# Mutating a minibinder against a Nocardia seriolae esterase

The target is pimeloyl-[acyl-carrier protein] methyl ester esterase from Nocardia seriolae, or possibly one domain of it: MERFALIAHDFGGPVAAHLYAKAGHRITHLAVFPTNAFPDTPIPFPLSLVPKRGVGPLAQRILFSPWALRQLVRHGSGRPNPRPDPAPFVGDRVQAHAINYIFGESLRHIDTLYTPVRAALARVSVPALVGWGDHDPLFSIEIGRRTAELIPTARWRLYPGAGHFLPLERPDELAADITTLLSEPAGRT

The starting design is a 67-residue minibinder: EEYRFRLEDDDDDDELYVEEADDGTLYLVFRFALGDDEFYARARLFRDPNGIDVAFVDGPHVVRRRR

In silico complex, binder last:
């Protein structure tokens, strides 16, 4: 396999930005679903407690516990709301621990970790799609609009009533929109 | 303690490879850095009906490495 389309959601966004910076000549199309790309994104309460030295570790244990992650999936999904199964995002104990660590570090170092993410996405030259729900409690639609403005080739797609977990909430709509993206001619390097 | 998200300049293509799981699922595997830690991400790899190879990355299936 020489070239491929890259579809990213949640923490997959920073990973995709890193991959695009490293191997962009191999990427034909980019789709970005709710994520953060900016070093200056405000951290909403109660997540804003995680970077604090005194209460941060306890806040992280509570906020990224398996129970809390299940509530996030259930309440982070929009309407109409078939309650999506949280298991793919909570995972087993090893996966949950890795997710907890990565999100904690991302919140503690958001300015330094996301500056290169923003820089990489600003250089995207392949056909791109940015899709967002307007009921996302983690990443507001304003973050989505900024992301679409950041990526020079992006087309914007709103999913009314959808929350953060678009692949679970709107799988058929996402598949259709991704198919449309993939019908565009592969990007030039 | 200071963390930076680093984009590595001289990585070769053997750090970007395809892996098959026991159930036949294909993954594109690649390395990324978060601060001083190194991780491997597994992007689910499939072919869409029009024959285009697609890598889907959604939260890391991540192995933390210190070195």
């Amino acid at each position: 396999m020489e070239r491929f389309a890259l579809i990213a959601h949640d923490f997959g966004g920073p990973v995709a930005a890193h991959l695009y910076a490293k191997a962009g000549h191999r990427i034909t199309h980019l789709a970005v679903f709710p994520t953060n790309a900016f070093p200056d994104t405000p951290i909403p309460f109660p997540l804003s407690l995680v970077p604090k030295r005194g209460v941060g570790p306890l806040a992280q244990r509570i906020l990224f516990s398996p129970w809390a992650l299940r509530q996030l999936v259930r309440h982070g999904s929009g309407r109409p709301n078939p309650r999506p199964d949280p298991a793919p995002f909570v995972g087993d104990r090893v996966q949950a621990h890795a997710i907890n660590y990565i999100f904690g570090e991302s919140l503690r170092h958001i300015d330094t970790l996301y500056t290169p993410v923003r820089a990489a996405l600003a250089r995207v030259s392949v056909p791109a799609l940015v899709g967002w729900g307007d009921h996302d409690p983690l990443f507001s639609i304003e973050i989505g609009r900024r992301t679409a403005e950041l990526i020079p080739t992006a087309r914007w797609r709103l999913y009314p009533g959808a929350g953060h977990f678009l692949p679970l909430e709107r799988p058929d709509e996402l598949a259709a929109d991704i198919t449309t993206l993939l019908s565009e001619p592969a990007g030039r390097t | 303690e200071e963390y930076r998200f680093r984009l590595e300049d001289d990585d070769d293509d053997d750090e970007l490879y395809v892996e098959e799981a026991d159930d036949g699922t294909l993954y594109l595997v690649f390395r990324f850095a978060l601060g001083d830690d190194e991780f491997y991400a597994r992007a689910r790899l499939f072919r869409d009906p029009n024959g285009i190879d697609v890598a889907f990355v959604d939260g890391p299936h991540v192995v933390r490495r210190r070195r």

The site combines an exposed strand of the target, Ala5 to Ile7, with a helical face that includes Phe11, Val15, His18, Leu19, Tyr101, Ile102 and Leu113. The binder's fifth strand pairs with the target strand through backbone hydrogen bonds, while side chains from its sheet lie against the helices.

All structures and effects described here come from computational prediction, and none has been measured. Each mutant is made from, and compared with, the working design, meaning the best design up to that point.

## The binder's sheet and the target's helical face

The mutant combining L34F and D53P is predicted to bind more tightly. Leu34 lies against target Ile102 and Leu113, whereas the larger Phe34 reaches Phe11, Leu113 and Tyr114, a hydrophobic cluster well suited to an aromatic ring. Pro53 gives up a contact with target Met1 but keeps the one with Phe4 and the backbone hydrogen bond to Ala5. The pose also shifts, so the gain cannot be assigned to either side chain. Both mutations enter the working design.

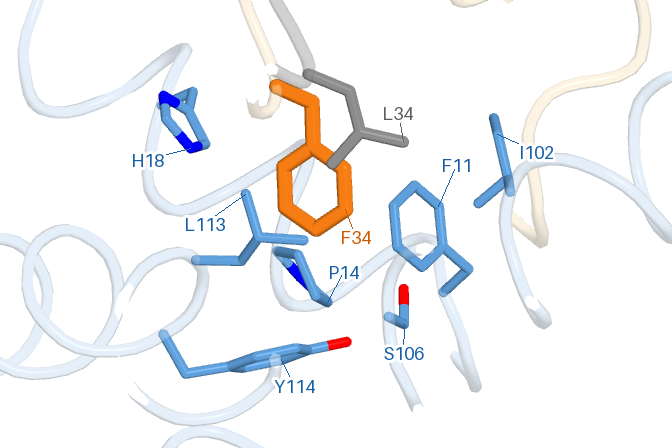
Close-up of L34F among target Phe11, Ile102, Leu113 and Tyr114, with the old side chain in gray, the new one in orange and target residues in blue. Only one of the repeated predictions is pictured each time, with dashes for its possible hydrogen bonds; the text goes by what most predictions agree on, which may be fewer bonds.

With F30L and P60L, the binder is predicted to bind more weakly. Leu30 touches the same target residues as Phe30, namely His18, Leu19 and Lys22, though perhaps less fully than a broad ring does. Pro60 only grazes target Ile99, while Leu60 meets Phe89 and forms a backbone hydrogen bond to Gln95. These added contacts do not explain the loss, and the pair is discarded.

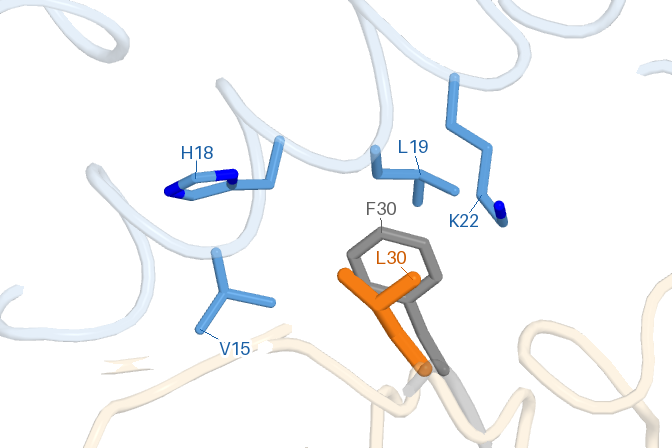
Close-up of F30L with target Val15, His18, Leu19 and Lys22.

L7M together with I52V is predicted to be tolerated, with little change either way. Met7 has no stable partner where Leu7 touched target Arg26, and the shorter Val52 still reaches target Leu182. The Arg26 contact therefore seems to matter little in this pose. The working design is unchanged.

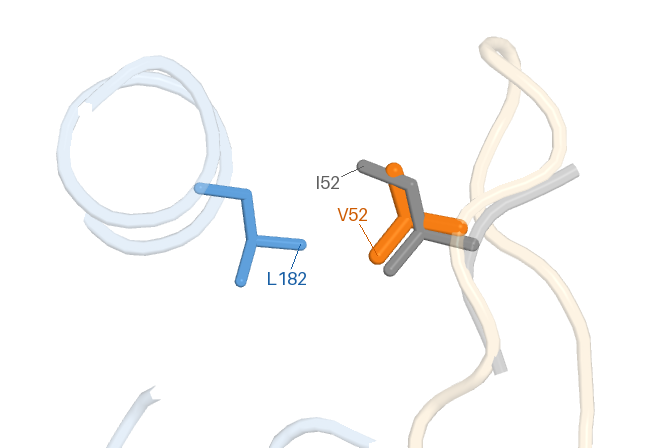
Close-up of I52V beside target Leu182.

The combination of F32M and F56L is predicted to be damaging. Met32 retains target Val15 and His18 but loses Phe11, and Leu56 retains target Ile7 but loses His9. Binder Ala41 also parts from target Val15. Replacing two rings with aliphatic side chains may leave the interface less well filled, and neither mutation is kept.

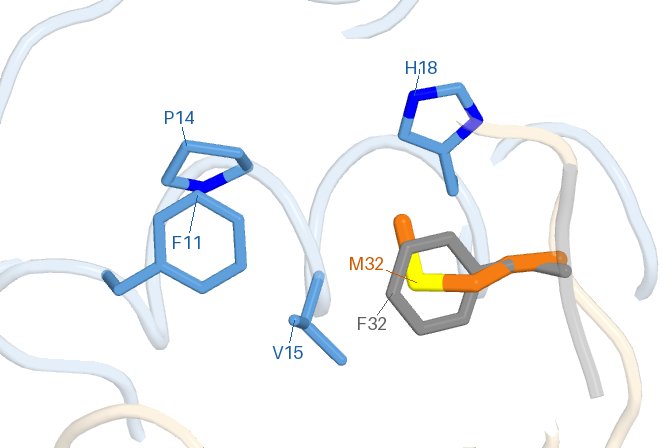
Close-up of F32M with target Phe11, Pro14, Val15 and His18.

A mutant carrying F30D and V54L is predicted to bind more weakly. Asp30 stays against target Leu19 and replaces the ring's other contacts with a hydrogen bond to His18 and a salt bridge to Lys22. Leu54 adds target Leu182 to the Ile7 contact made by Val54. The new polar bonds may not repay the cost of stripping water from a carboxylate next to a leucine, although position 54 could also be responsible. The mutant is set aside.

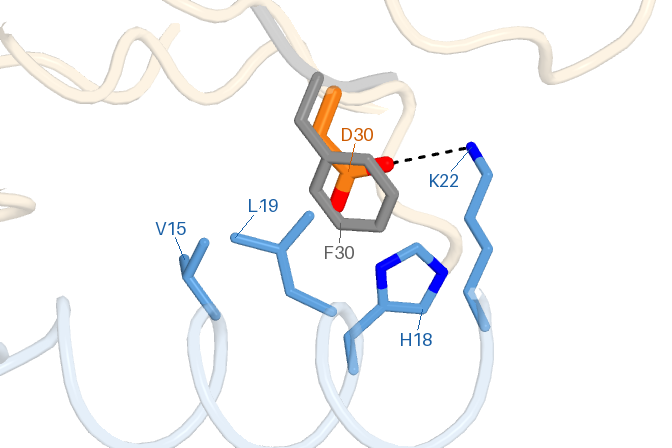
Close-up of F30D with target Val15, His18, Leu19 and Lys22.

F32Y and F56Y are predicted to be tolerated, leaving binding about level. Tyr32 contacts target Val15 and His18, and Tyr56 contacts target Ile7. They lose Phe11 and His9, just as the methionine and leucine did, so those contacts alone are unlikely to explain the earlier decline. Keeping an aromatic ring at one or both positions may matter more. The working design retains both phenylalanines.

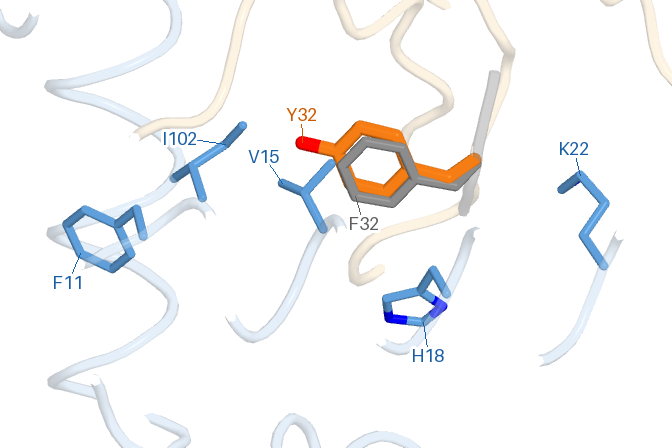
Close-up of F32Y with target Phe11, Val15, His18, Lys22 and Ile102.

## The edge strand and its neighbours

Introducing P60M and V63M is predicted to be neutral. Met60 reaches target Phe89, where the proline only brushed Ile99, and position 63 trades a marginal contact with target Ile102 for one with Ala98. Binder Asp58 loses its hydrogen bond to target His9 but also escapes the like charge of Asp10. These changes may roughly cancel, and neither mutation is adopted.

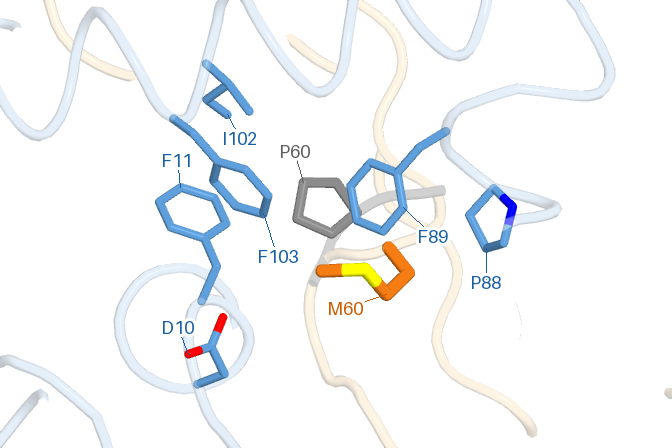
Close-up of P60M with target Asp10, Phe11, Pro88, Phe89, Ile102 and Phe103.

The F39L and G59R mutant is predicted to bind more tightly. Gly59 has only faint contact with target His9, Phe11 and Gly12. Arg59 extends along target Phe89 and Gln95 and hydrogen bonds to the backbone of Pro88 and Phe89, a natural role for a long side chain tipped with hydrogen bond donors. Leu39 keeps target Ile102 and exchanges Tyr101 for Phe11. Binder Asp58 moves away from target Asp10 and gains a backbone hydrogen bond with Phe11. The arginine is a plausible source of the gain, though it is not tested alone, and both mutations are carried forward.

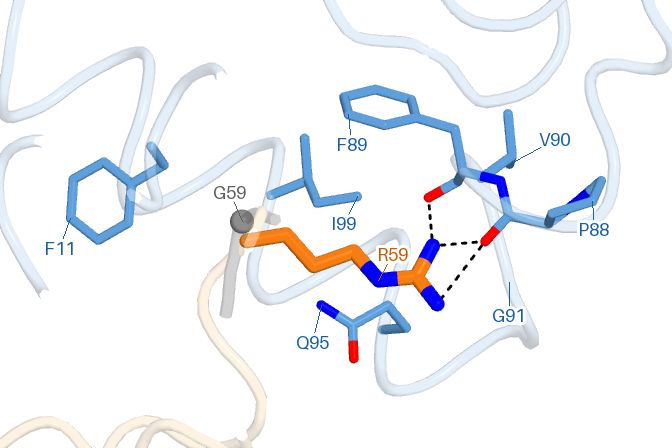
Close-up of G59R with target Phe11, Pro88, Phe89, Gln95 and Ile99.

Pairing F32Y with P60F is predicted to be advantageous. Tyr32 keeps the phenylalanine's contacts with target Val15 and His18 and adds a hydrogen bond to the Val15 backbone. Pro60, which by now touches target Phe11, Ala98 and Ile102, gives way to a ring that lies against Phe11 and Ile102 and preserves the backbone hydrogen bond to Gln95.

The pose shifts, bringing binder Glu2 against target Pro116 and letting binder Tyr3 touch and hydrogen bond to target Glu105. Because F32Y was part of a neutral mutant earlier, the benefit may come from Phe60 or depend on the new surroundings. This mutant becomes the working design.

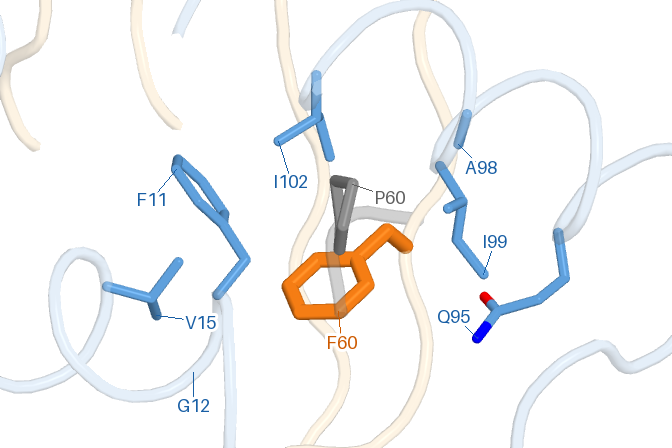
Close-up of P60F with target Phe11, Val15, Gln95, Ala98 and Ile102.

## Around target Val15, Leu19 and Lys22

With G35P and V57I, the design is predicted to bind more weakly. Neither glycine nor proline at loop position 35 makes lasting contact with the target. Ile57 keeps the valine's backbone bond to target Ile7 and its contacts with Gly12 and Val15, and adds Leu6 and Ala16. However, the pose moves, and binder Glu2 and Tyr3 lose their hold on target Pro116 and Glu105. A stiffened loop or crowding at position 57 could be the cause. The pair is dropped.

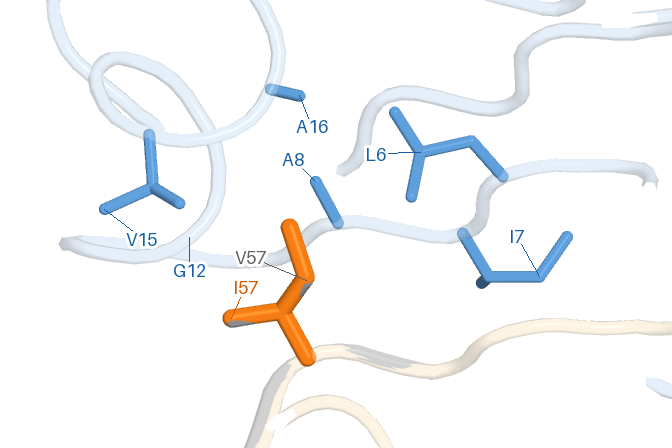
Close-up of V57I with target Leu6, Ile7, Gly12, Val15 and Ala16.

F30Y combined with G35P is predicted to be damaging. Tyr30 adds target His18 to the Leu19 contact of Phe30, while Pro35 again has no steady partner. The binder shifts and loses the same Pro116 and Glu105 contacts. The shared proline, next to binder Phe34, falls under suspicion, since it forbids backbone angles open to glycine, but the tyrosine is not cleared. The working design stands.

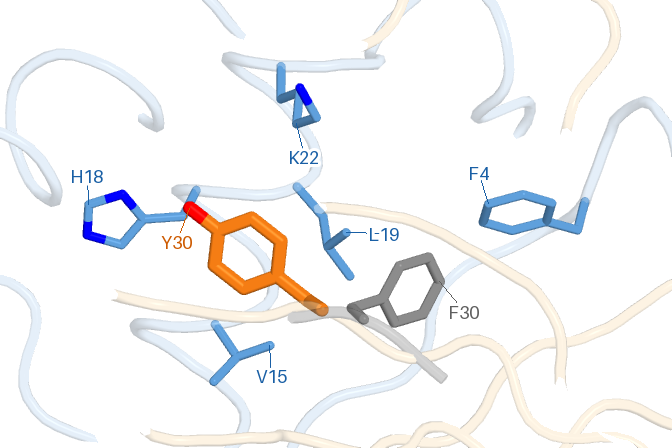
Close-up of F30Y with target Val15, His18, Leu19 and Lys22.

The L7K and L16Q mutant is predicted to bind much more weakly. In the working design, Leu7 rests against target Leu19 and Lys22 and makes a backbone hydrogen bond to Lys22, whereas Lys7 finds no stable contact. Gln16 hydrogen bonds to target Arg26 but loses the leucine's nonpolar contacts with Phe4 and Arg26. The pose changes, again at the expense of the Pro116 and Glu105 contacts.

Losing two hydrophobic side chains and placing a positive charge near target Lys22 could both contribute. Met7 also lost contact, with little effect, but it was nonpolar and was tested in an earlier pose. Both leucines stay.

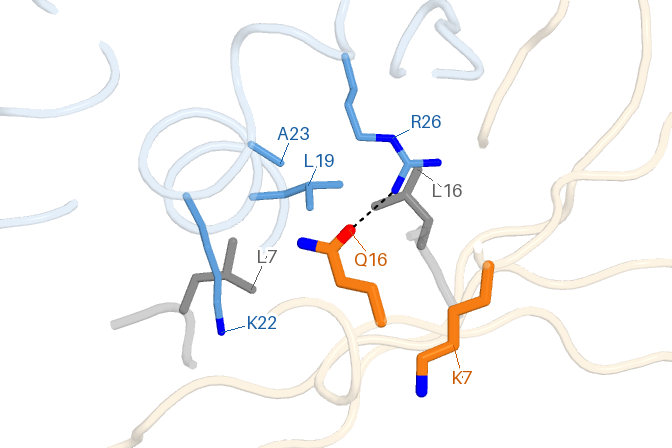
Close-up of L16Q and L7K with target Leu19, Lys22, Ala23 and Arg26, the old binder being laid onto the new pose.

## Target Tyr101 and the N-terminal segment

D37K with H61R is predicted to be damaging. Lys37 still touches target Tyr101 but lacks the hydrogen bond made by Asp37, and Arg61 contacts target Val94 as His61 did. In the altered pose, binder Asp13 and Glu15 form salt bridges with target Lys22, while the Pro116 and Glu105 contacts disappear. The new salt bridges apparently do not make up for these losses, and the mutations are not retained.

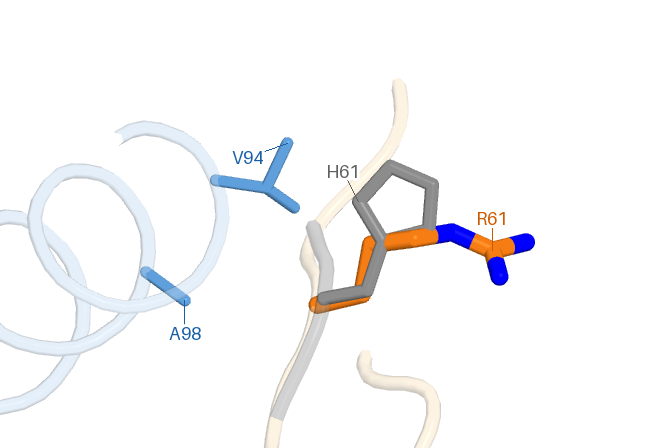
Close-up of H61R with target Val94 and Ala98.

A mutant with G35P and L45Y is predicted to bind far more weakly. Tyr45 leaves the leucine's partner, target Met1, to touch Phe4 and hydrogen bond to Glu2. Pro35 remains without steady contact, and the binder again slips from target Pro116 and Glu105. The drop exceeds those of the other Pro35 mutants, which suggests that the bulky tyrosine adds a cost of its own. This pair is also rejected.

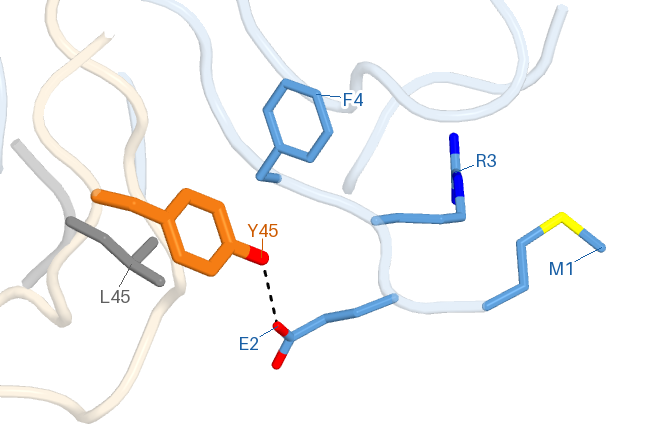
Close-up of L45Y with target Met1, Glu2, Arg3 and Phe4.

Together, D9Q and A55M are predicted to be severely damaging. The mutant cannot be placed reliably on the target, so its contacts are unknown. In the working design, Asp9 forms a salt bridge with target Lys22, and Ala55 sits against target Phe4 while its backbone pairs with Ala5 and Ile7. Glutamine removes the charge, and methionine may be too large to let the strands meet, but the two effects cannot be separated. Neither mutation is kept.

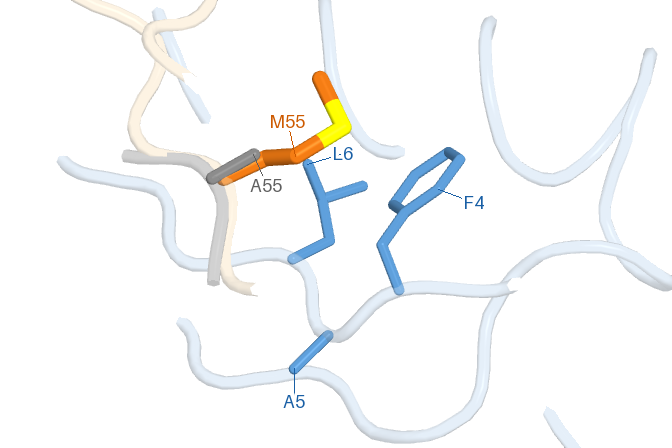
Close-up of A55M with target Phe4, Ala5 and Leu6.

## What the target wants from a binder

The best design overall carries F32Y, L34F, F39L, D53P, G59R and P60F. It has a confidently modelled interface and is predicted to bind much more tightly than the starting design.

Its sequence is: EEYRFRLEDDDDDDELYVEEADDGTLYLVFRYAFGDDELYARARLFRDPNGIPVAFVDRFHVVRRRR

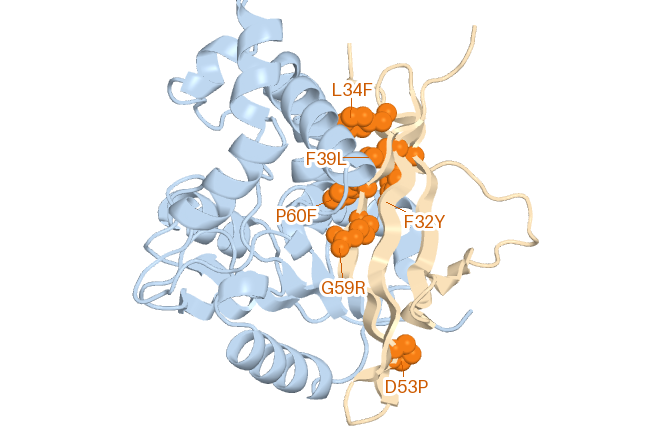
The whole final complex, with the target in pale blue, the binder in pale orange and side chains that differ from the start as orange spheres.

The predictions favor an edge strand that pairs with target Ala5 and Ile7 through binder Pro53, Ala55 and Val57, with small side chains kept at 55 and 57 and a ring at 56. They favor hydrophobic cover for target Phe11, Ile102 and Leu113, supplied between them by binder Phe34, Leu39 and Phe60 along with the unmutated Tyr3 and Phe5. Aromatic residues at binder positions 30 and 32 suit target Val15, His18 and Leu19, and the leucines at 7 and 16 are best kept nonpolar.

The favored polar contacts surround this core: binder Arg59 to the backbone of target Pro88, Tyr3 to Glu105, Asp37 to Tyr101 and Asp9 to Lys22. The predictions argue against proline at binder position 35, added bulk at 45 or 55, replacing Phe30, and trading nonpolar contact for polar bonds. Since every mutation comes with a partner, these preferences are inferred from pairs. Extra local contacts are not enough in themselves, as several mutants gain them while the binder shifts away from target Glu105 and Pro116 and predicted binding weakens.